# Two helices against NusG: reading an interface through its side chains

Our target is the transcription termination/antitermination protein NusG, from the Rhizobium/Agrobacterium group: MVTLNCRINGGRAPWFALRVWTGREKTVENTLDGMGIQALVPMRKGADLRRRHRLIEGQMMPVIQGYVLVQMFPKAEYLTGLQGVEHAIDVLGGCEKPVRLSNKEVSIFNALAQSGVYDAERVVGLVLHSGERVRIMDGPFCGLSAKVVTPSRKGRGDVVVSIRLMGGEVPVTVPLAMLRKL

Our starting design is a 66-residue minibinder: SIYERALDYQFRRFFSLLSEIGKIMEKIEKTKDEKERKRLERRLERKISRAVDAMFFINILNAIIQ

Structure prediction before any mutation:
């Protein structure tokens, strides 16, 4: 799954920001995907709702509303074509001198989105299970979220987590004390 | 409009902060001195916080425009 983005990306083409009607980001992303155009809408989690004895999990929503990130060769003709997609409005900066985003900037944006730094309030848990999301609170990956791969024994020692970074998933061993449940 | 110019500014600022975050992350990977590493990690936290602020402003401005 992660390797698909790397292969489709081709490595070198810059990214552009396509403005779309708010609420249509995933629709446009799907349309572009169906046309074979690499697109991305980084997502965040909205606030959880407390209702008596139930916690209703927050809705997933775009980190930046009204935009779809699009990777393509930087020709004004192609960018003008993007503006013709249903629900698309314009390209940030115009088609003649569009704002260009590097693969690295987009990858970091996506990694930070997946880390949960943009998420609303979260409930802090005490016990970690495989597949749970955590935030790294210290070290070189501070602020990033990760998925628990191998939980610690008896709440001690190191935890192996998976971090999505630069279009791939990277396992990292992190002391339990540096992790917080999302 | 004024709001569209402000949106463009915040969008550019957001990605500029992401570029800085990437550079700090690279420095942290290369640093062997624990005190320097901690200093860089605190700087990284501040930059991430500012990126969250920029995200917030982008979403408010876009809601006003649309």
């Amino acid at each position: 799954m992660v390797t698909l983005n790397c292969r489709i990306n081709g490595g070198r083409a810059p990214w552009f920001a396509l403005r779309v009607w708010t609420g249509r980001e995933k629709t446009v992303e799907n349309t572009l995907d169906g046309m074979g155009i690499q697109a991305l809408v980084p997502m965040r989690k909205g606030a959880d709702l407390r209702r008596r004895h139930r916690l209703i999990e927050g809705q997933m929503m775009p980190v930046i509303q009204g935009y779809v990130l699009v990777q393509m060769f930087p020709k004004a003709e192609y960018l003008t074509g993007l503006q013709g997609v249903e629900h698309a409005i314009d390209v940030l900066g115009g088609c003649e001198k569009p704002v260009r985003l590097s693969n690295k900037e987009v990858s970091i944006f996506n990694a930070l989105a997946q880390s949960g730094v943009y998420d609303a309030e979260r409930v802090v848990g005490l016990v970690l299970h495989s597949g749970e999301r955590v935030r790294i609170m210290d070290g070189p990956f501070c602020g990033l979220s990760a998925k628990v791969v191998t939980p610690s024994r008896k709440g001690r020692g190191d935890v192996v987590v998976s971090i999505r970074l630069m279009g791939g998933e990277v396992p990292v061993t992190v002391p339990l004390a540096m992790l917080r449940k999302l | 409009s004024i709001y569209e110019r402000a949106l463009d500014y915040q969008f550019r600022r957001f990605f500029s902060l992401l570029s800085e975050i990437g550079k700090i992350m690279e420095k942290i990977e290369k640093t062997k001195d624990e005190k320097e590493r901690k200093r860089l990690e605190r700087r990284l936290e501040r930059k991430i916080s500012r990126a969250v602020d920029a995200m917030f402003f982008i979403n408010i401005l876009n809601a006003i425009i649309q």

The site centers on a hydrophobic patch formed by NusG's Ile64, Tyr67, Leu92, Phe109 and Tyr118. The binder's first helix lies across it toward the target helix bearing Lys104, while its second follows the target loop from Val63 to Gln65.

All structures and effects here are computed, and none has been confirmed by experiment. Each trial swaps binder residues in the best design so far, which we call the reference.

## The central patch and its edges

Trial 1 takes Phe14 to Ile and Glu26 to His, both in the first helix, and predicted affinity falls. The ring lay against NusG's Ile64, Phe109 and Tyr118, whereas isoleucine only grazes Ile64. Histidine also gives up a salt bridge to the target's Lys104, so either swap could be responsible.

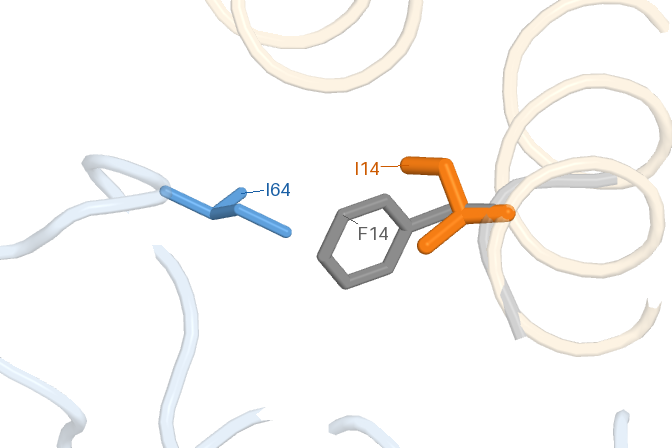
Phe14 to Ile beside NusG's Ile64, with the old side chain gray, the new one orange and target residues blue. Only one of the repeated predictions is pictured each time, with dashes for its possible hydrogen bonds; only those that persist from model to model count as bonds in the text.

Trial 2 changes Lys38 to Arg and Met55 to Arg in the second helix, for a large predicted loss. Position 38 makes no lasting contact either way. Methionine nestled against the target's Val63, Ile64 and Tyr118; arginine keeps only Val63, adding a backbone hydrogen bond there, and approaches NusG's Arg44. Lost packing and charge repulsion probably both hurt.

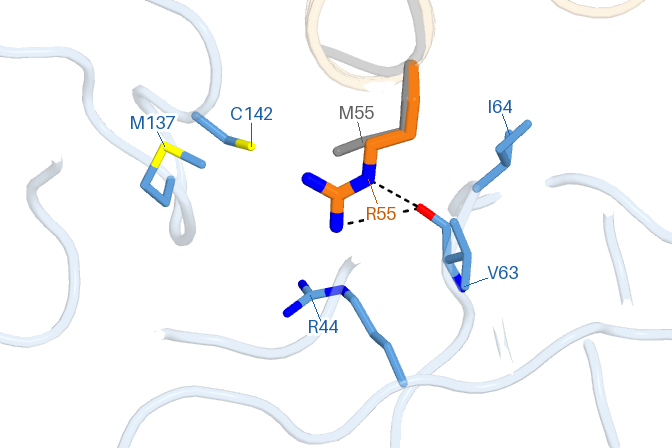
Met55 to Arg, with NusG's Arg44, Val63 and Ile64.

In trial 3, Phe14 to Leu comes with Ile48 to Tyr, and predicted binding is reduced. Tyrosine trades the target's Val117 for Leu112, while leucine merely brushes Ile64. Both aliphatic replacements at 14 lose Phe109 and Tyr118, suggesting that this spot needs the ring's reach.

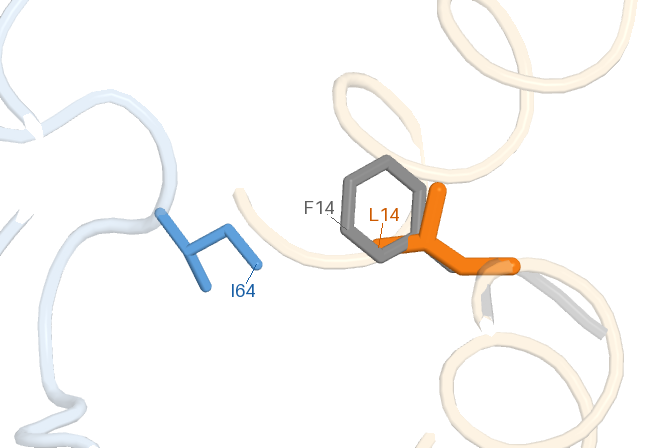
Phe14 to Leu next to the target's Ile64.

Trial 4 pairs Leu7 to Met with Phe11 to Ile, early in the first helix. Predicted binding is essentially unchanged, and the reference stays. Methionine keeps leucine's contact with NusG's Tyr67. Isoleucine holds Tyr67 and Leu92 but lets go of Ala17 and Ile64. Both swaps may be tolerated, or their effects may cancel.

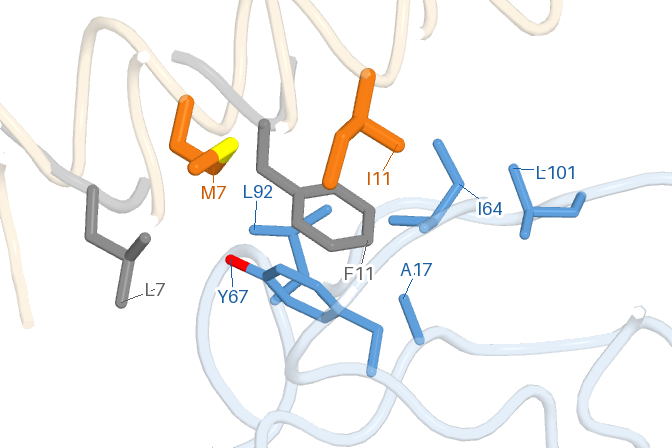
Leu7 to Met and Phe11 to Ile, with NusG's Ala17, Ile64, Tyr67 and Leu92.

Further along that helix, trial 5 makes Phe15 to His and Leu18 to Phe. Predicted affinity falls sharply. Histidine gains hydrogen bonds to the target's Glu105 and Arg100 backbone but loses Phe109, and the new ring at 18 exchanges Ile108 for Leu112. Polar bonds may be poor compensation for hydrophobic packing here.

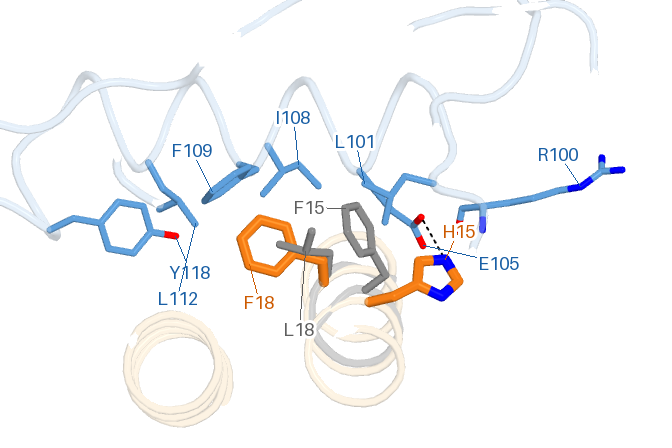
Phe15 to His and Leu18 to Phe, near NusG's Arg100, Glu105, Ile108, Phe109 and Leu112.

## Around the rim

Trial 6 brings Lys23 to Asp in the first helix and Ser49 to Asn in the second, for a predicted gain. Neither old residue held the target steadily. Aspartate now forms a salt bridge with NusG's Lys104, and asparagine just reaches Arg180. Opposite charges are the likeliest explanation, though the swaps are not separated. Both enter the reference.

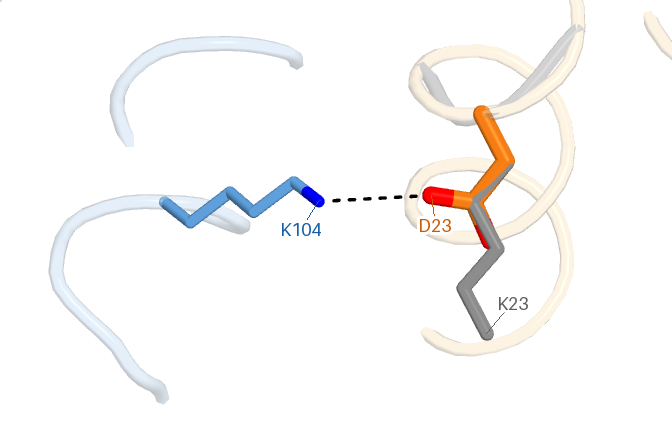
Lys23 to Asp beside the target's Lys104.

With trial 7, Met25 to Ala and the C-terminal Gln66 to Arg, predicted binding is reduced. Alanine drops a faint contact with NusG's Leu112. Glutamine rested against the target's Trp21 and hydrogen-bonded to Val20 and Thr22. Arginine keeps some of that bonding but leaves Trp21 and sits by Arg19, where like charges presumably repel.

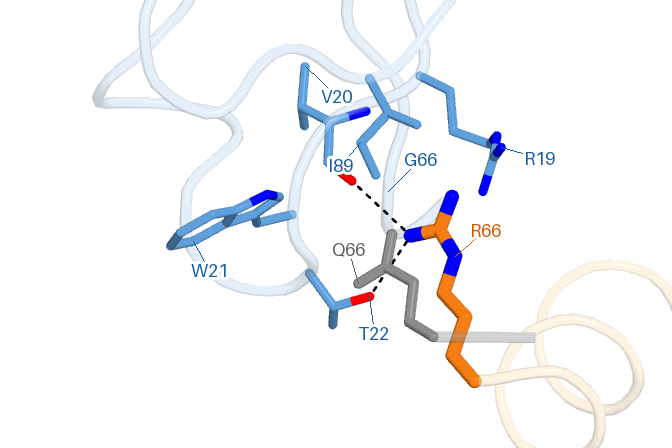
Gln66 to Arg among NusG's Arg19, Val20, Trp21 and Thr22.

Trial 8 combines Ser19 to Gly with Val52 to Ile, one in each helix. Predicted affinity rises, and this becomes the reference. Position 52 keeps the target's Tyr118 and moves from Met137 to Arg135. Glycine skims Lys104 and Glu105, where serine had no steady contact. The binder's Phe15 and Leu18 also pick up NusG's Leu69 and Ile108, respectively, so perhaps the first helix settles closer.

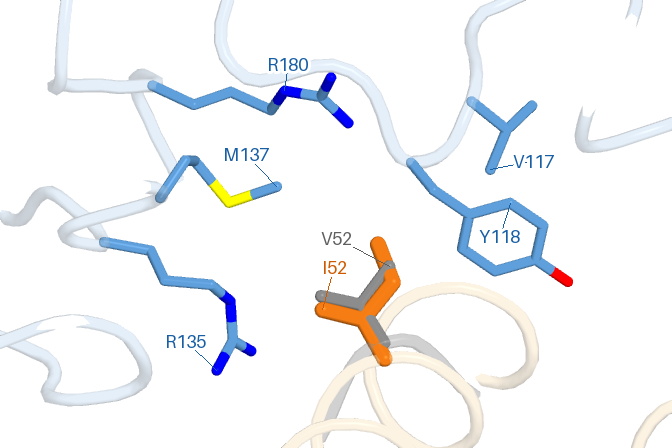
Val52 to Ile, with the target's Tyr118, Arg135 and Met137.

## The surface around NusG's Met137

Trial 9 is Arg12 to Lys with Phe56 to Asp, and the predicted loss is large. Lysine preserves the contact with NusG's Val99. Phe56, in the second helix, covered the target's Arg135, Met137, Cys142 and Gly143, but aspartate hardly reaches Met137. The binder's Asp53 also loses its salt bridge to Arg135. Suspicion falls on the missing ring.

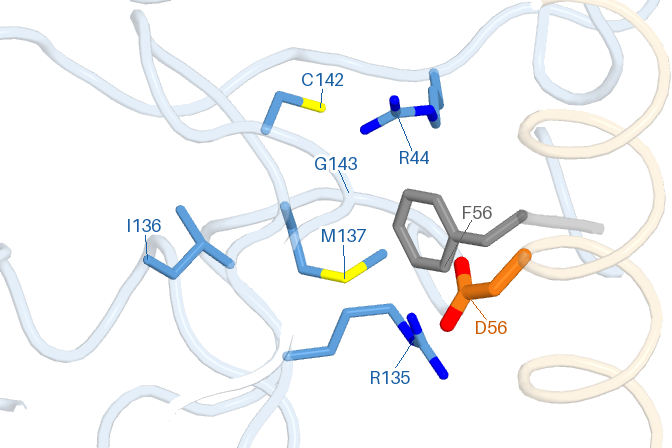
Phe56 to Asp, with NusG's Arg135, Met137, Cys142 and Gly143.

In trial 10 we have Met55 to Ala and Phe56 to Lys. Predicted affinity falls. Alanine makes only glancing contact with methionine's three target partners, and lysine retains just Cys142. Two neighboring hydrophobic contacts thin out together, so we cannot divide the cost.

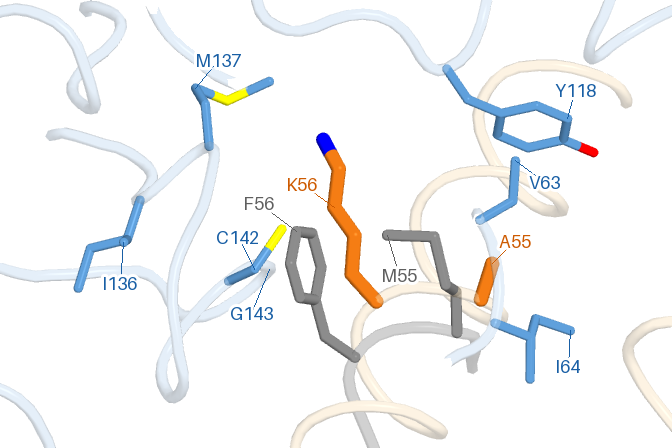
Met55 to Ala and Phe56 to Lys, near the target's Val63, Ile64, Tyr118 and Cys142.

Trial 11 takes Gly19 to Asp and Phe56 to Gln, and predicted binding is greatly reduced. Aspartate forms a salt bridge with NusG's Lys104, but the binder's Glu26 loses its own, and the new charge lies near the target's Glu105. Glutamine keeps only Cys142. Acidic, basic and neutral polar residues at 56 all appear to leave this surface poorly covered.

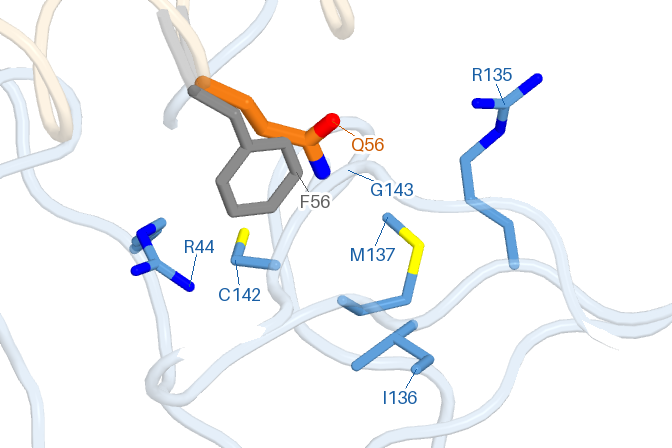
Phe56 to Gln beside NusG's Arg135, Met137 and Cys142.

## Along the first helix and across to the target loop

Trial 12 returns Gly19 to Ser and adds Ile21 to Leu, giving a predicted loss. Leucine meets the target's Leu112 as isoleucine did, and serine lightly touches Glu105 and Ile108. The contacts that the binder's Phe15 and Leu18 gained in trial 8 disappear, consistent with glycine allowing a closer fit.

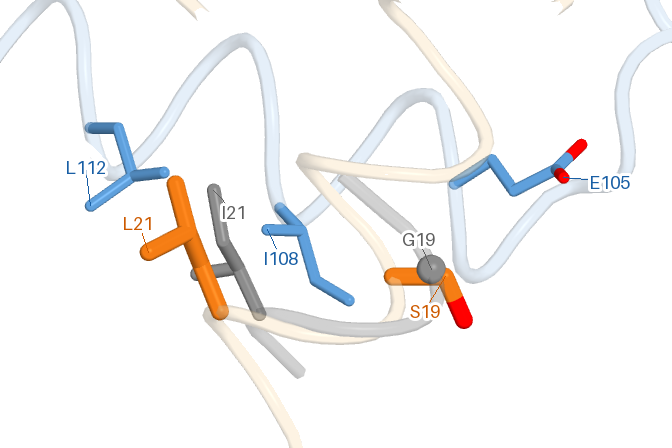
Gly19 to Ser and Ile21 to Leu, with NusG's Glu105, Ile108 and Leu112.

Trial 13 changes Leu7 to Met and Ile65 to Met, at opposite ends of the chain. Predicted binding is improved, and we carry both forward. Position 65 only grazes NusG's Arg19, before and after. At 7, a light touch on the target's Tyr67 becomes packing against Tyr67 and Leu92. Methionine's reach may help, although in trial 4, alongside Phe11 to Ile, it brought no net gain.

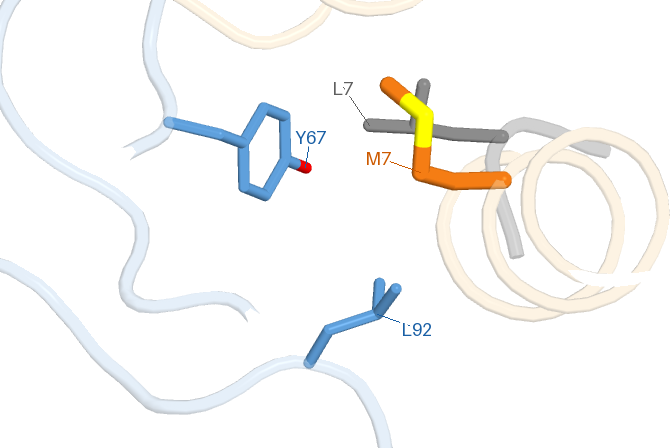
Leu7 to Met by the target's Tyr67 and Leu92.

Trial 14 sets Met7 to Leu and Phe11 to Tyr. A large predicted loss follows. Leucine has no lasting target contact. Tyrosine hydrogen-bonds to the backbone of NusG's Gln65 but gives up Ala17 and Leu92. Its hydroxyl may pull the ring out of place, though the reversal at 7 could share the cost.

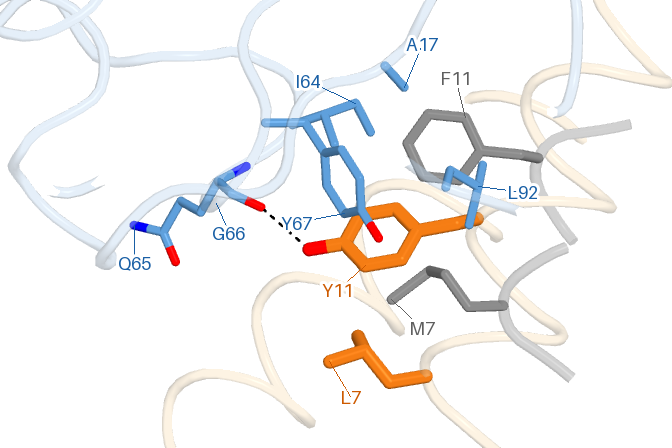
Met7 to Leu and Phe11 to Tyr, with NusG's Ala17, Gln65, Tyr67 and Leu92.

For trial 15, Gly19 to Arg and Ile58 to Tyr, predicted affinity falls steeply. Arginine only brushes the target's Glu105. Tyrosine, in the second helix, keeps Ile64 and adds Tyr67, while the binder's Met7 loses both Tyr67 and Leu92. The ring may be crowding out the first helix, and bulk at 19 may contribute.

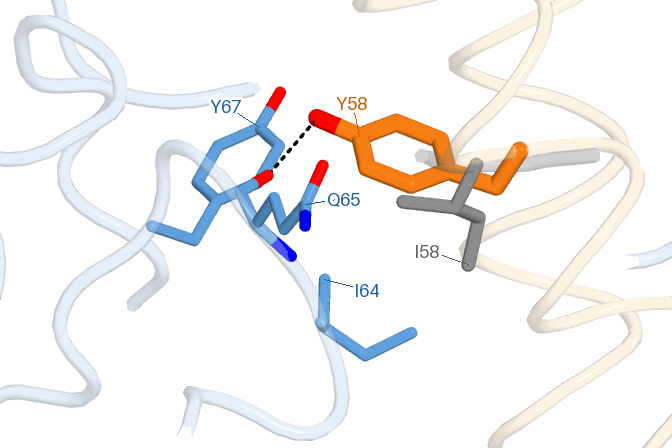
Ile58 to Tyr near the target's Ile64 and Tyr67.

Trial 16 puts Gly22 to Phe together with Glu45 to Pro, and predicted binding is reduced. Phenylalanine sits against NusG's Ile108, which glycine only skimmed, but the binder's Asp23 loses its salt bridge and Phe15 loses Leu69 and Val106. The ring may prop the helix away. Proline drops a faint contact with the target's Arg122 and could distort the second helix.

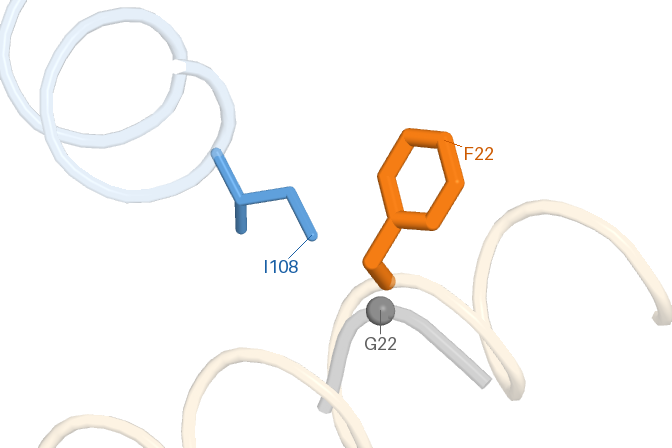
Gly22 to Phe beside NusG's Ile108.

Trial 17 tries Gly19 to Trp and Asn59 to Gln, with a predicted loss. Tryptophan leans on the target's Lys104 and Glu105, while the binder's Phe15 again loses Leu69 and Val106. Glutamine, one carbon longer than asparagine, still touches NusG's Gln65 but misses the backbone hydrogen bonds to Val63 and Gln65. Both swaps plausibly disturb the fit.

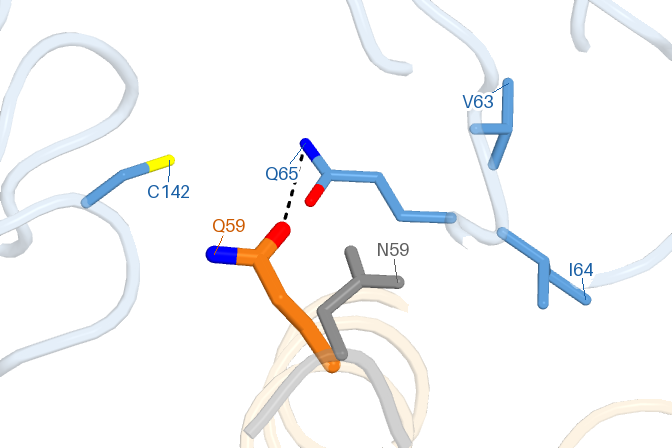
Asn59 to Gln alongside the target's Val63, Ile64 and Gln65.

## What NusG asks of a binder

The best design is the one from trial 13: SIYERAMDYQFRRFFSLLGEIGDIMEKIEKTKDEKERKRLERRLERKINRAIDAMFFINILNAIMQ

It carries Leu7 to Met, Ser19 to Gly, Lys23 to Asp, Ser49 to Asn, Val52 to Ile and Ile65 to Met. Its modelled interface is confident, with a large predicted gain over the start.

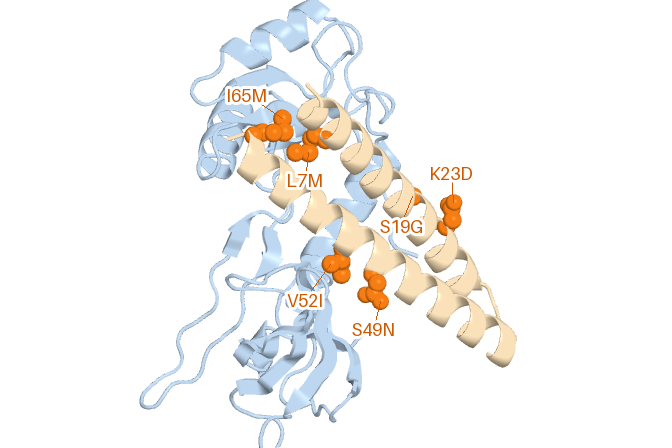
The final complex, with NusG pale blue, the binder pale orange and side chains that differ from the start as orange spheres.

Because swaps came in pairs, lessons about single positions remain inferences. The predictions favor a hydrophobic binder face: phenylalanines at 14 and 15 on the central patch and at 56 over NusG's Met137, supported by Met7, Phe11, Leu18, Ile52, Met55 and Ile58. Isoleucine at 11 seems tolerable alongside Met7.

Around that face, they favor acids at binder positions 23 and 53, opposite the target's Lys104 and Arg135, and the amides Asn59, Asn62 and Gln66 for hydrogen bonds to target backbone. Glycine appears to suit 19 and 22, where the first helix passes NusG's helix. The predictions argue against bulk at those positions or at 58, positive charge near the target's Arg19 or Arg44, and trading hydrophobic rings for polar groups, even when a new hydrogen bond results.